# Editing a minibinder against a FabA-like protein from Rhodovibrio

The target was a FabA-like domain-containing protein from Rhodovibrio, possibly just one domain of it.

Target sequence: MSEPALTTQLRVDPDDPCLTGHFPDRPVVPAAAILDRLAAWLETATAVEVTGVDRARIKLALLPQVTWQVHAGPHDQGRIKVTCTQDDRTALNATFTVAARDQR

Starting minibinder: QILRFEDEDFELEIRLYNDLFYFYFFDGKGGKLKQFVVKLNATAGKPELYRSKDNRRLTRVKVTFGDKTYYLWALLRIKDGRDKLLAFSIYKN

Modelled complex:
Amino acid sequence: MSEPALTTQLRVDPDDPCLTGHFPDRPVVPAAAILDRLAAWLETATAVEVTGVDRARIKLALLPQVTWQVHAGPHDQGRIKVTCTQDDRTALNATFTVAARDQR
Amino acid sequence: QILRFEDEDFELEIRLYNDLFYFYFFDGKGGKLKQFVVKLNATAGKPELYRSKDNRRLTRVKVTFGDKTYYLWALLRIKDGRDKLLAFSIYKN
Repeated sequence: MSEPALTTQLRVDPDDPCLTGHFPDRPVVPAAAILDRLAAWLETATAVEVTGVDRARIKLALLPQVTWQVHAGPHDQGRIKVTCTQDDRTALNATFTVAARDQR
Repeated sequence: QILRFEDEDFELEIRLYNDLFYFYFFDGKGGKLKQFVVKLNATAGKPELYRSKDNRRLTRVKVTFGDKTYYLWALLRIKDGRDKLLAFSIYKN
């Protein structure tokens, strides 16, 4: 059995460059920026490098100043599942492919 | 018609064929990373780099097609001098 799940929070500042022109009066954080931040978190919190995104489903738009609760499941055969929730509603499900971090 | 855009970390090539736009990201060494399809008459802007780390880059391309604007986001993995597409998302204004 893998180690217990990891958790964190995800929040994007209203001044984040990814929001410039995206969109006037309706800011929305792009899915790619969300996945980038989740990948960075996994690599900081564990001894892995993210090598791919096998599957991702976004159910809620992430707005600036909104906080998502992030839950990473166990490392299972080169994959880690991540779920994000907003007020107990599922906001994102994603599966990352990972490899042991290169220490050279 | 072929439109080419360069940035210090990658190239974006856009090709038109039978009402379709093909977008190719290159790792600066001529490797093809990924393609996707957009309708005819799109005008693609220069790729913008929004975040760069040792192993990942987040980019955006603004594409105007008719009277609509699309934002094409690409998350790229950098390994051994090669860029690999990790994720791609499209947003419409």

All structures and effects on binding described here were inferred by computation, and none was observed in an experiment.

## Variant 1: R51N, N55Y, R56I and Y71N

Together, R51N, N55Y, R56I and Y71N were predicted to reduce affinity sharply compared with the template (the best design so far, here the starting one). In the template, binder loop residues Arg51 and Arg56 formed salt bridges with target Asp36, while Arg56 and Asn55 engaged target Glu43. Binder Tyr71, on strand 5, lay against target His22 and Phe23.

The variant could not be placed reliably on the target. Removing positive charges opposite an acidic helix plausibly hurt, but no single edit could be blamed.

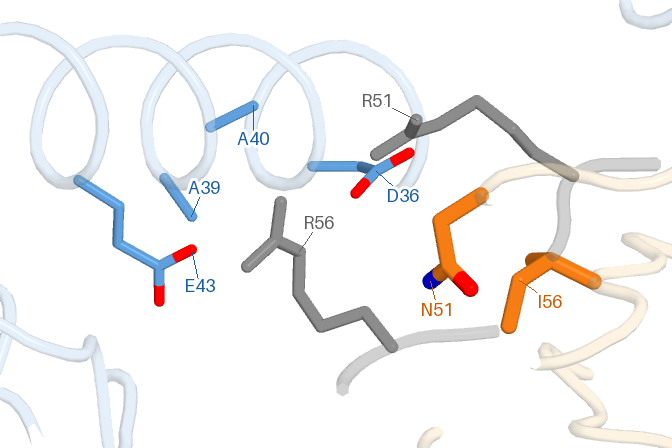
R56I and R51N, overlaid on the earlier pose near target Asp36, Ala39, Ala40 and Glu43, with old side chains gray, new ones orange and target residues blue. Throughout, dashed lines are the polar contacts of just the one model drawn; only those that persist from model to model count as bonds in the text.

## Variant 2: Y50M, R56K, A87Y and N93L

With Y50M, R56K, A87Y and N93L in place, the binder appeared to fall far below the template in predicted affinity. Binder Tyr50 had rested on target Pro17 and Cys18, Asn93 on target Phe23, and Ala87 had just grazed target Leu35.

No dependable pose emerged. Lysine kept the charge at binder position 56 but lacked arginine's broad hydrogen-bonding group, and tyrosine at 87 may have crowded the interface. Neither idea was tested alone.

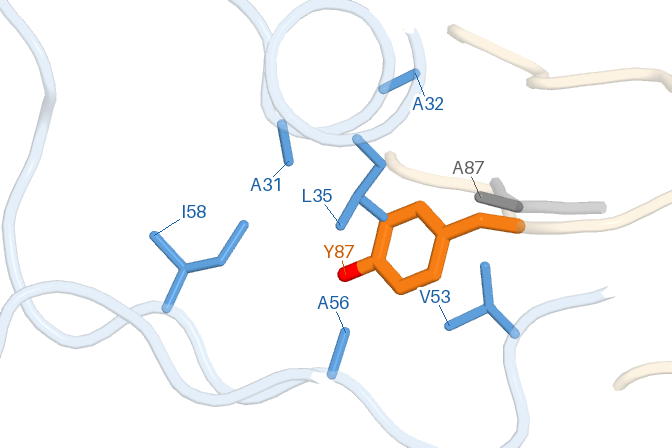
A87Y beside target Ala31, Ala32, Leu35 and Val53.

## Variant 3: K84L

The K84L variant's predicted affinity was essentially maintained. Binder Lys84, on strand 6, had only brushed target Thr51, and leucine made no lasting contact. Elsewhere, binder Arg56 lost its packing against target Ala40. Position 84 seemed to contribute little in this design, and the template kept its lysine.

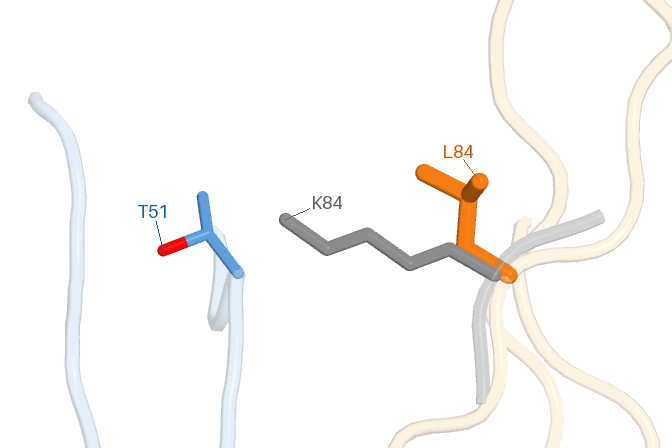
K84L near target Thr51.

## Variant 4: R56V, Y71F, L75A and L86N

For R56V, Y71F, L75A and L86N, the computed call was much worse. Binder Leu75, on strand 5, had packed against target Leu35 and Asp36, and Leu86, on strand 6, against target Gly52. Alanine shortened the first side chain, and asparagine made the second polar. Valine could not replace the salt bridges of binder Arg56, while Y71F removed only a hydroxyl.

The binding mode was left uncertain, perhaps because packing and charge pairing were weakened at once. The starting design remained the template.

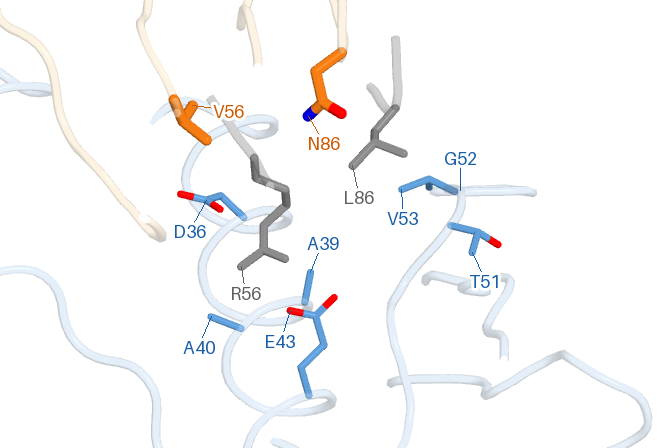
R56V and L86N, overlaid on the earlier pose near target Asp36, Glu43, Thr51 and Gly52.

## Variant 5: R56K, L75F, K79L and L86H

The combination of R56K, L75F, K79L and L86H was predicted to reduce affinity greatly relative to the template. Binder Lys79, on strand 5, had been in only marginal contact with target Glu49, but the other edits changed well-engaged residues. Rings replaced the binder leucines facing target Leu35 and Gly52, and lysine replaced the arginine paired with target Asp36 and Glu43.

The rings may have fitted poorly, although without a trustworthy pose that remained a guess.

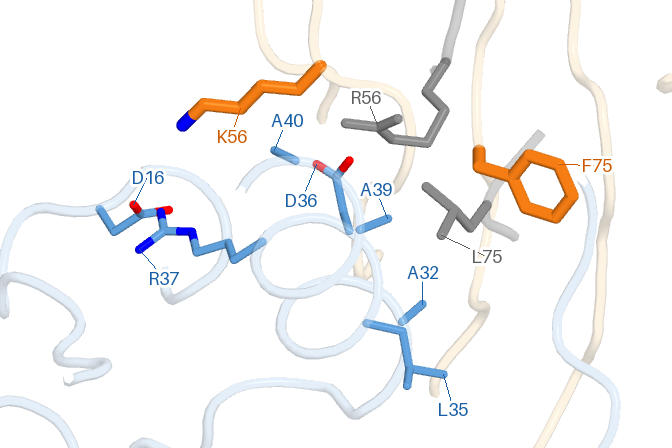
R56K and L75F, overlaid on the earlier pose near target Leu35, Asp36, Ala39 and Ala40.

## Variant 6: W73F

With W73F in place, the modelled binder appeared to underperform the template by a wide margin. Binder Trp73, on strand 5, had packed against target Cys18, His22 and Pro30 and hydrogen-bonded to His22. Phenylalanine still reached His22 and Pro30, but lost Cys18 and the hydrogen bond. Binder Tyr71 also came away from target His22, and binder Tyr91 from target Val28.

This lone edit suggested that an aromatic ring was not enough. Tryptophan's larger surface and its ring NH, which can donate a hydrogen bond, probably both suited this site.

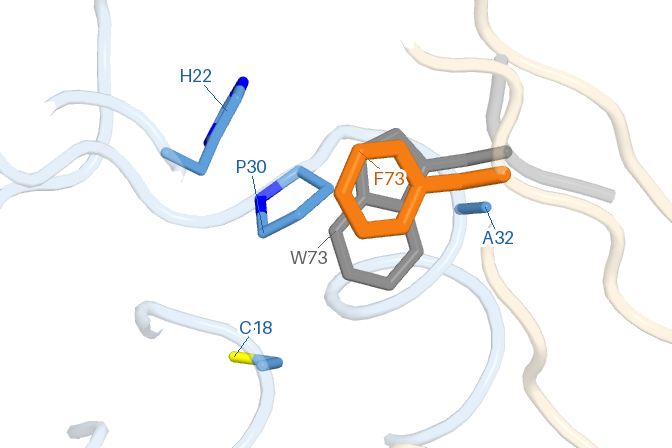
W73F among target Cys18, His22, Pro30 and Ala32.

## Variant 7: Y50I

The Y50I variant's predicted affinity increased. Binder Tyr50, in a loop, had packed against target Pro17 and Cys18, and isoleucine met the same residues. A compact, branched side chain may have sat more comfortably on this nonpolar patch, but the contacts themselves did not explain the gain. Y50I was carried forward in the new template.

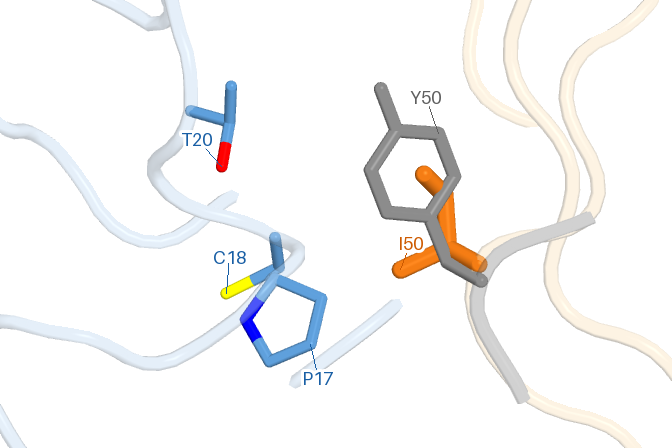
Y50I next to target Pro17, Cys18 and Thr20.

## Variant 8: L20Y, G28K, W73F and K92E

The prediction for L20Y, G28K, W73F and K92E was much worse than for the Ile50 template. Binder positions 20 and 28 had no persistent target contact before or after, and K92E ended a faint touch on target Phe23. Binder Phe73 lay against target Phe23 and Pro30, giving up Cys18 and His22.

Binder Tyr91 also lost target His22, and binder Asn93 lost target Phe23. New contacts, including a salt bridge from binder Lys79 to target Glu49, evidently did not compensate. W73F was the likeliest cause, given its effect alone.

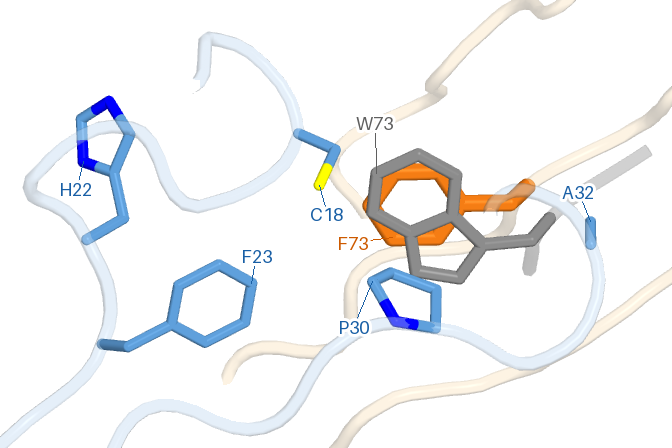
W73F with target Cys18, His22, Phe23 and Pro30.

## Variant 9: W73F

W73F alone, compared with the Ile50 template, was predicted to reduce affinity steeply. Binder Phe73 packed against target His22 and Pro30 but again lacked the Cys18 contact and the hydrogen bond. Binder Ser89 gained a contact with target Ala31, while binder Tyr71 lost target Phe23. The preference for tryptophan thus held with either tyrosine or isoleucine at binder position 50.

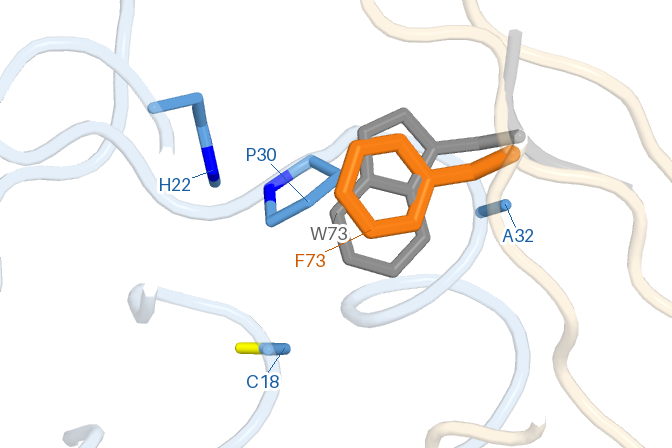
W73F facing target Cys18, His22, Pro30 and Ala32.

## Variant 10: R51P, L75I, L86Q and Y91Q

With R51P, L75I, L86Q and Y91Q in place, the binder was expected to trail the template badly. Binder Tyr91, on strand 6, had spread across target His22, Phe23, Val28 and Pro30 and hydrogen-bonded to the backbone of target Ala31. Glutamine can form hydrogen bonds but has no ring to cover such a surface.

Proline also removed the charge that binder Arg51 had offered target Asp36, and both interface leucines, at binder positions 75 and 86, changed. No convincing pose was found, and the causes could not be separated.

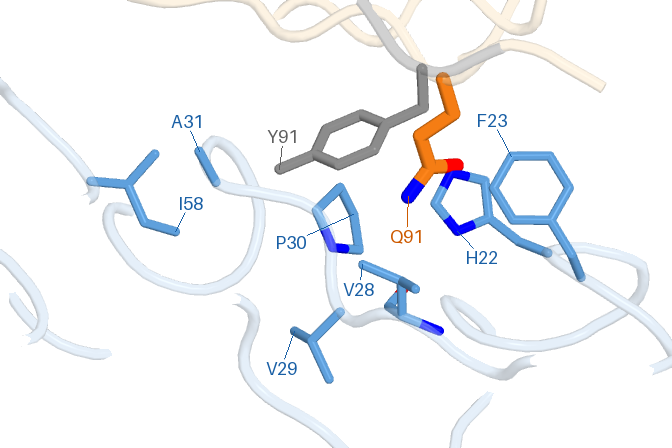
Y91Q, overlaid on the earlier pose near target His22, Phe23, Val28, Pro30 and Ala31.

## Variant 11: E11F, T59Y, W73F and R77L

The predicted affinity of the E11F, T59Y, W73F and R77L variant decreased. Binder positions 11 and 59 had no steady hold on the target in either form. Binder Phe73 once more lost target Cys18 and the hydrogen bond to target His22, and the binder's Tyr71 and Tyr91 shed contacts. On strand 5, binder Leu77 kept arginine's packing on target Thr51 but not its salt bridge to target Glu49.

Elsewhere, binder Arg51 came against the like-charged target Arg37, and binder Lys53 reached target Ala40. The contacts did not reveal why the drop was milder than with W73F alone.

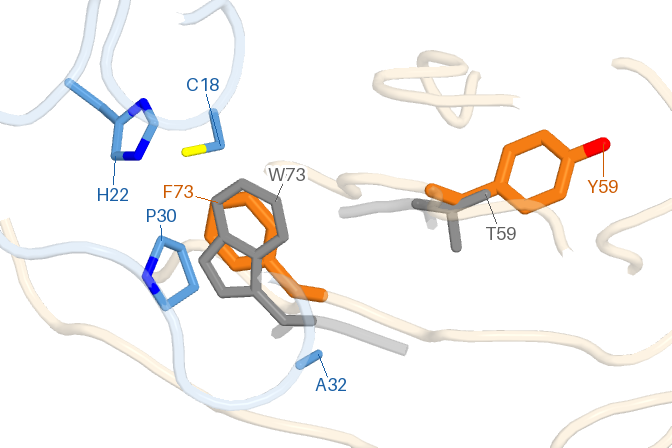
W73F and T59Y, shown with target Cys18, His22, Pro30 and Ala32.

## Variant 12: K34F

For K34F, the computed call was no real difference. Neither lysine nor phenylalanine at this binder loop position made steady contact with the target, so the added hydrophobic surface apparently had nothing to offer the interface. The edit was not kept.

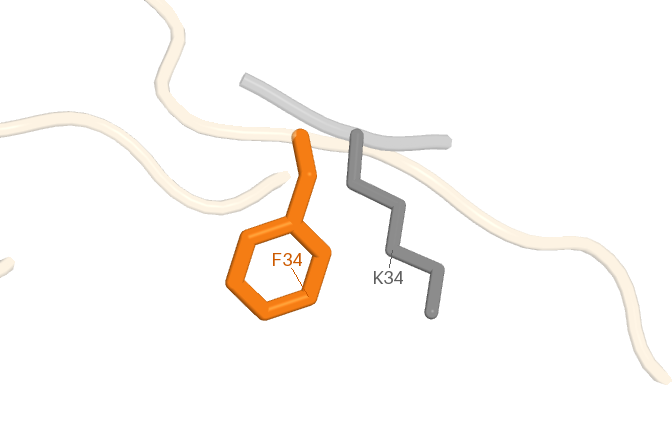
K34F, with the old binder overlaid on the new pose and no target residue close enough to draw.

## Variant 13: N55Y

N55Y was predicted to reduce affinity heavily compared with the template, in which binder loop residue Asn55 only skimmed target Glu49. Tyrosine found no stable partner, and the binder shifted on the target. Losing so faint a contact hardly explained the drop, so the shift may have mattered more. The Ile50 template was retained.

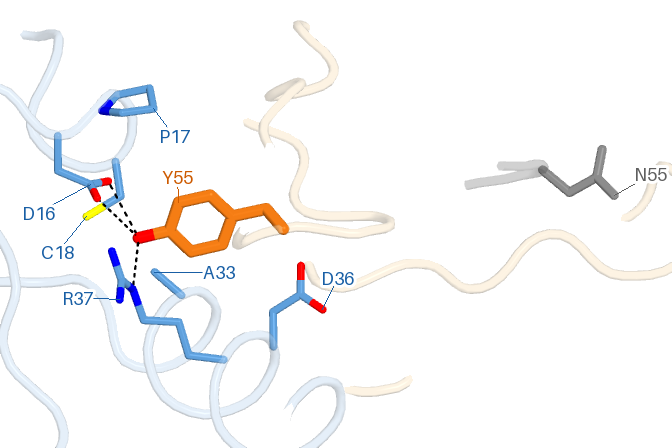
N55Y near target Asp16, Ala33, Asp36 and Arg37, with the old binder overlaid on the new pose.

## Variant 14: R60S

With R60S in place, the binder appeared far weaker than the template in the prediction. Binder Arg60, on strand 4, had hydrogen-bonded to the backbone of target Thr20, and the serine variant had no reliable pose. Serine was probably too short to span that gap. As the only edit, it pointed to Arg60 as an anchor despite that residue's small footprint.

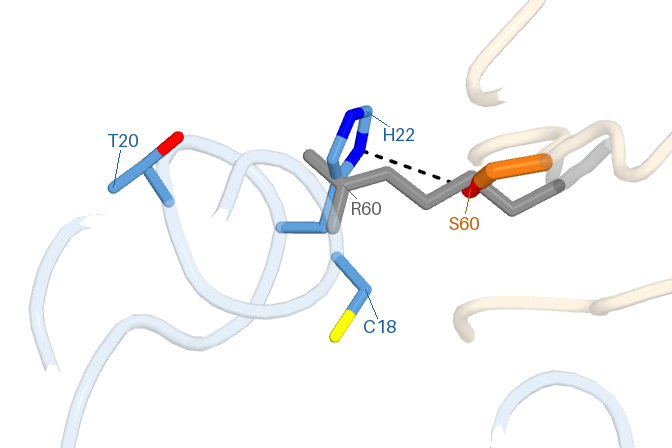
R60S near target Cys18, Thr20 and His22.

## Variant 15: D54I, L75F, K84R and L86I

The expected affinity of the D54I, L75F, K84R and L86I variant decreased greatly. Binder loop residue Asp54 had sat near the like-charged target Glu43, and in this template binder Lys84 hydrogen-bonded to the backbone of target Thr51. Binder Leu75 and Leu86 had packed against target Leu35, Asp36 and Gly52.

The variant could not be positioned with confidence. Any relief of repulsion from D54I may have been outweighed by a rigid ring at 75 or a differently branched side chain at 86.

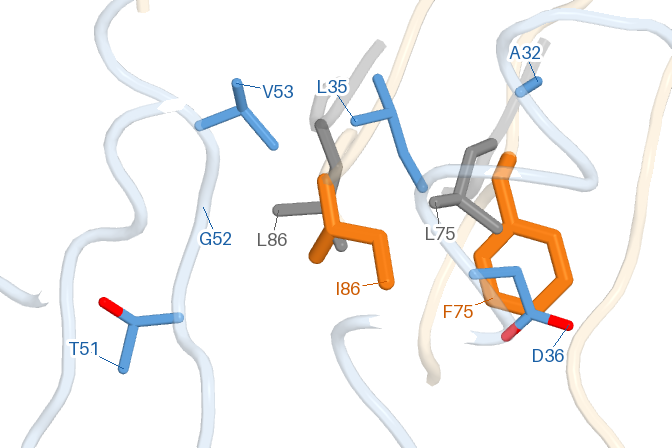
L75F and L86I near target Leu35, Asp36, Thr51, Gly52 and Val53.

## Variant 16: N18D, L40E, N55Y and L75M

For N18D, L40E, N55Y and L75M, the computed call was better. Binder loop positions 18 and 40 made no steady target contact before or after. Binder Tyr55 now hydrogen-bonded to target Asp16 and packed against it and target Ala33, Asp36 and Arg37. Binder Met75 kept target Leu35 and Asp36 and added Val53, perhaps because its flexible, unbranched chain reached further.

Binder Asp54 gained a salt bridge to target Arg37, though it also neared the like-charged target Asp16. Binder Arg51 and Arg56 gave up their salt bridges to target Asp36, and binder Ile50 lost target Cys18. Since N55Y alone had fared badly, its fit seemed to depend on the accompanying edits. None could be credited individually, and all four were kept.

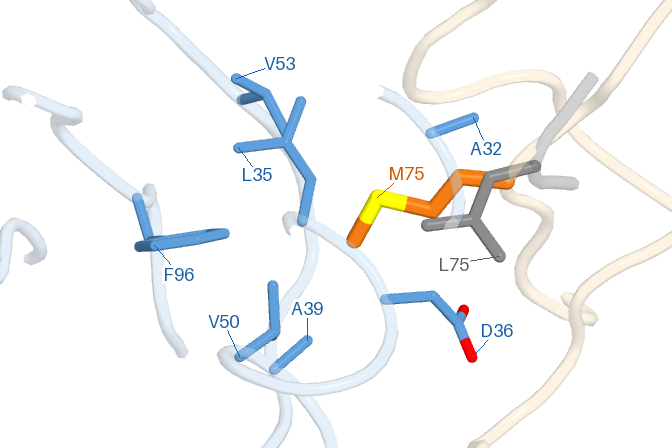
L75M among target Leu35, Asp36, Val53 and Phe96.

## The resulting design

The best design overall combined N18D, L40E, Y50I, N55Y and L75M. It had a confidently modelled interface and was predicted to bind far better than the starting design.

Final sequence: QILRFEDEDFELEIRLYDDLFYFYFFDGKGGKLKQFVVKENATAGKPELIRSKDYRRLTRVKVTFGDKTYYLWAMLRIKDGRDKLLAFSIYKN

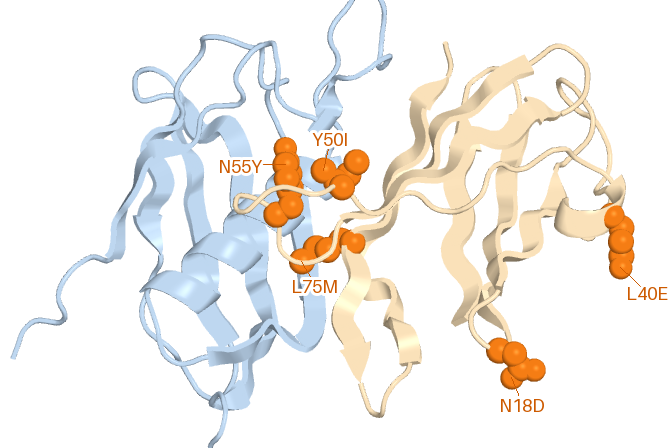
The whole final complex, with the target pale blue, the binder pale orange and side chains that differ from the start as orange spheres.

## What this target wants from a binder

The predictions favored an aromatic cluster over target His22, Phe23 and Pro30, built from binder Tyr71, Trp73 and Tyr91. Single edits gave the firmest support to tryptophan at binder position 73, arginine at 60 to reach the target Thr20 backbone, and isoleucine over tyrosine at 50, against target Pro17.

Along the target helix and nearby strands, the best model used flexible nonpolar side chains: binder Leu58, Met75 and Leu86. Around them, binder Arg56 paired with target Glu43, binder Arg77 with target Glu49, and binder Asp54 with target Arg37. Binder Tyr55 was favored only alongside its companion edits. None of these was shown to help in isolation.

The predictions argued against shrinking binder Trp73 or Arg60 and, less firmly, against replacing Arg56 or Leu86, which changed only in groups. Adding hydrophobic side chains with no target partner, as at binder positions 34 and 84, brought no predicted gain.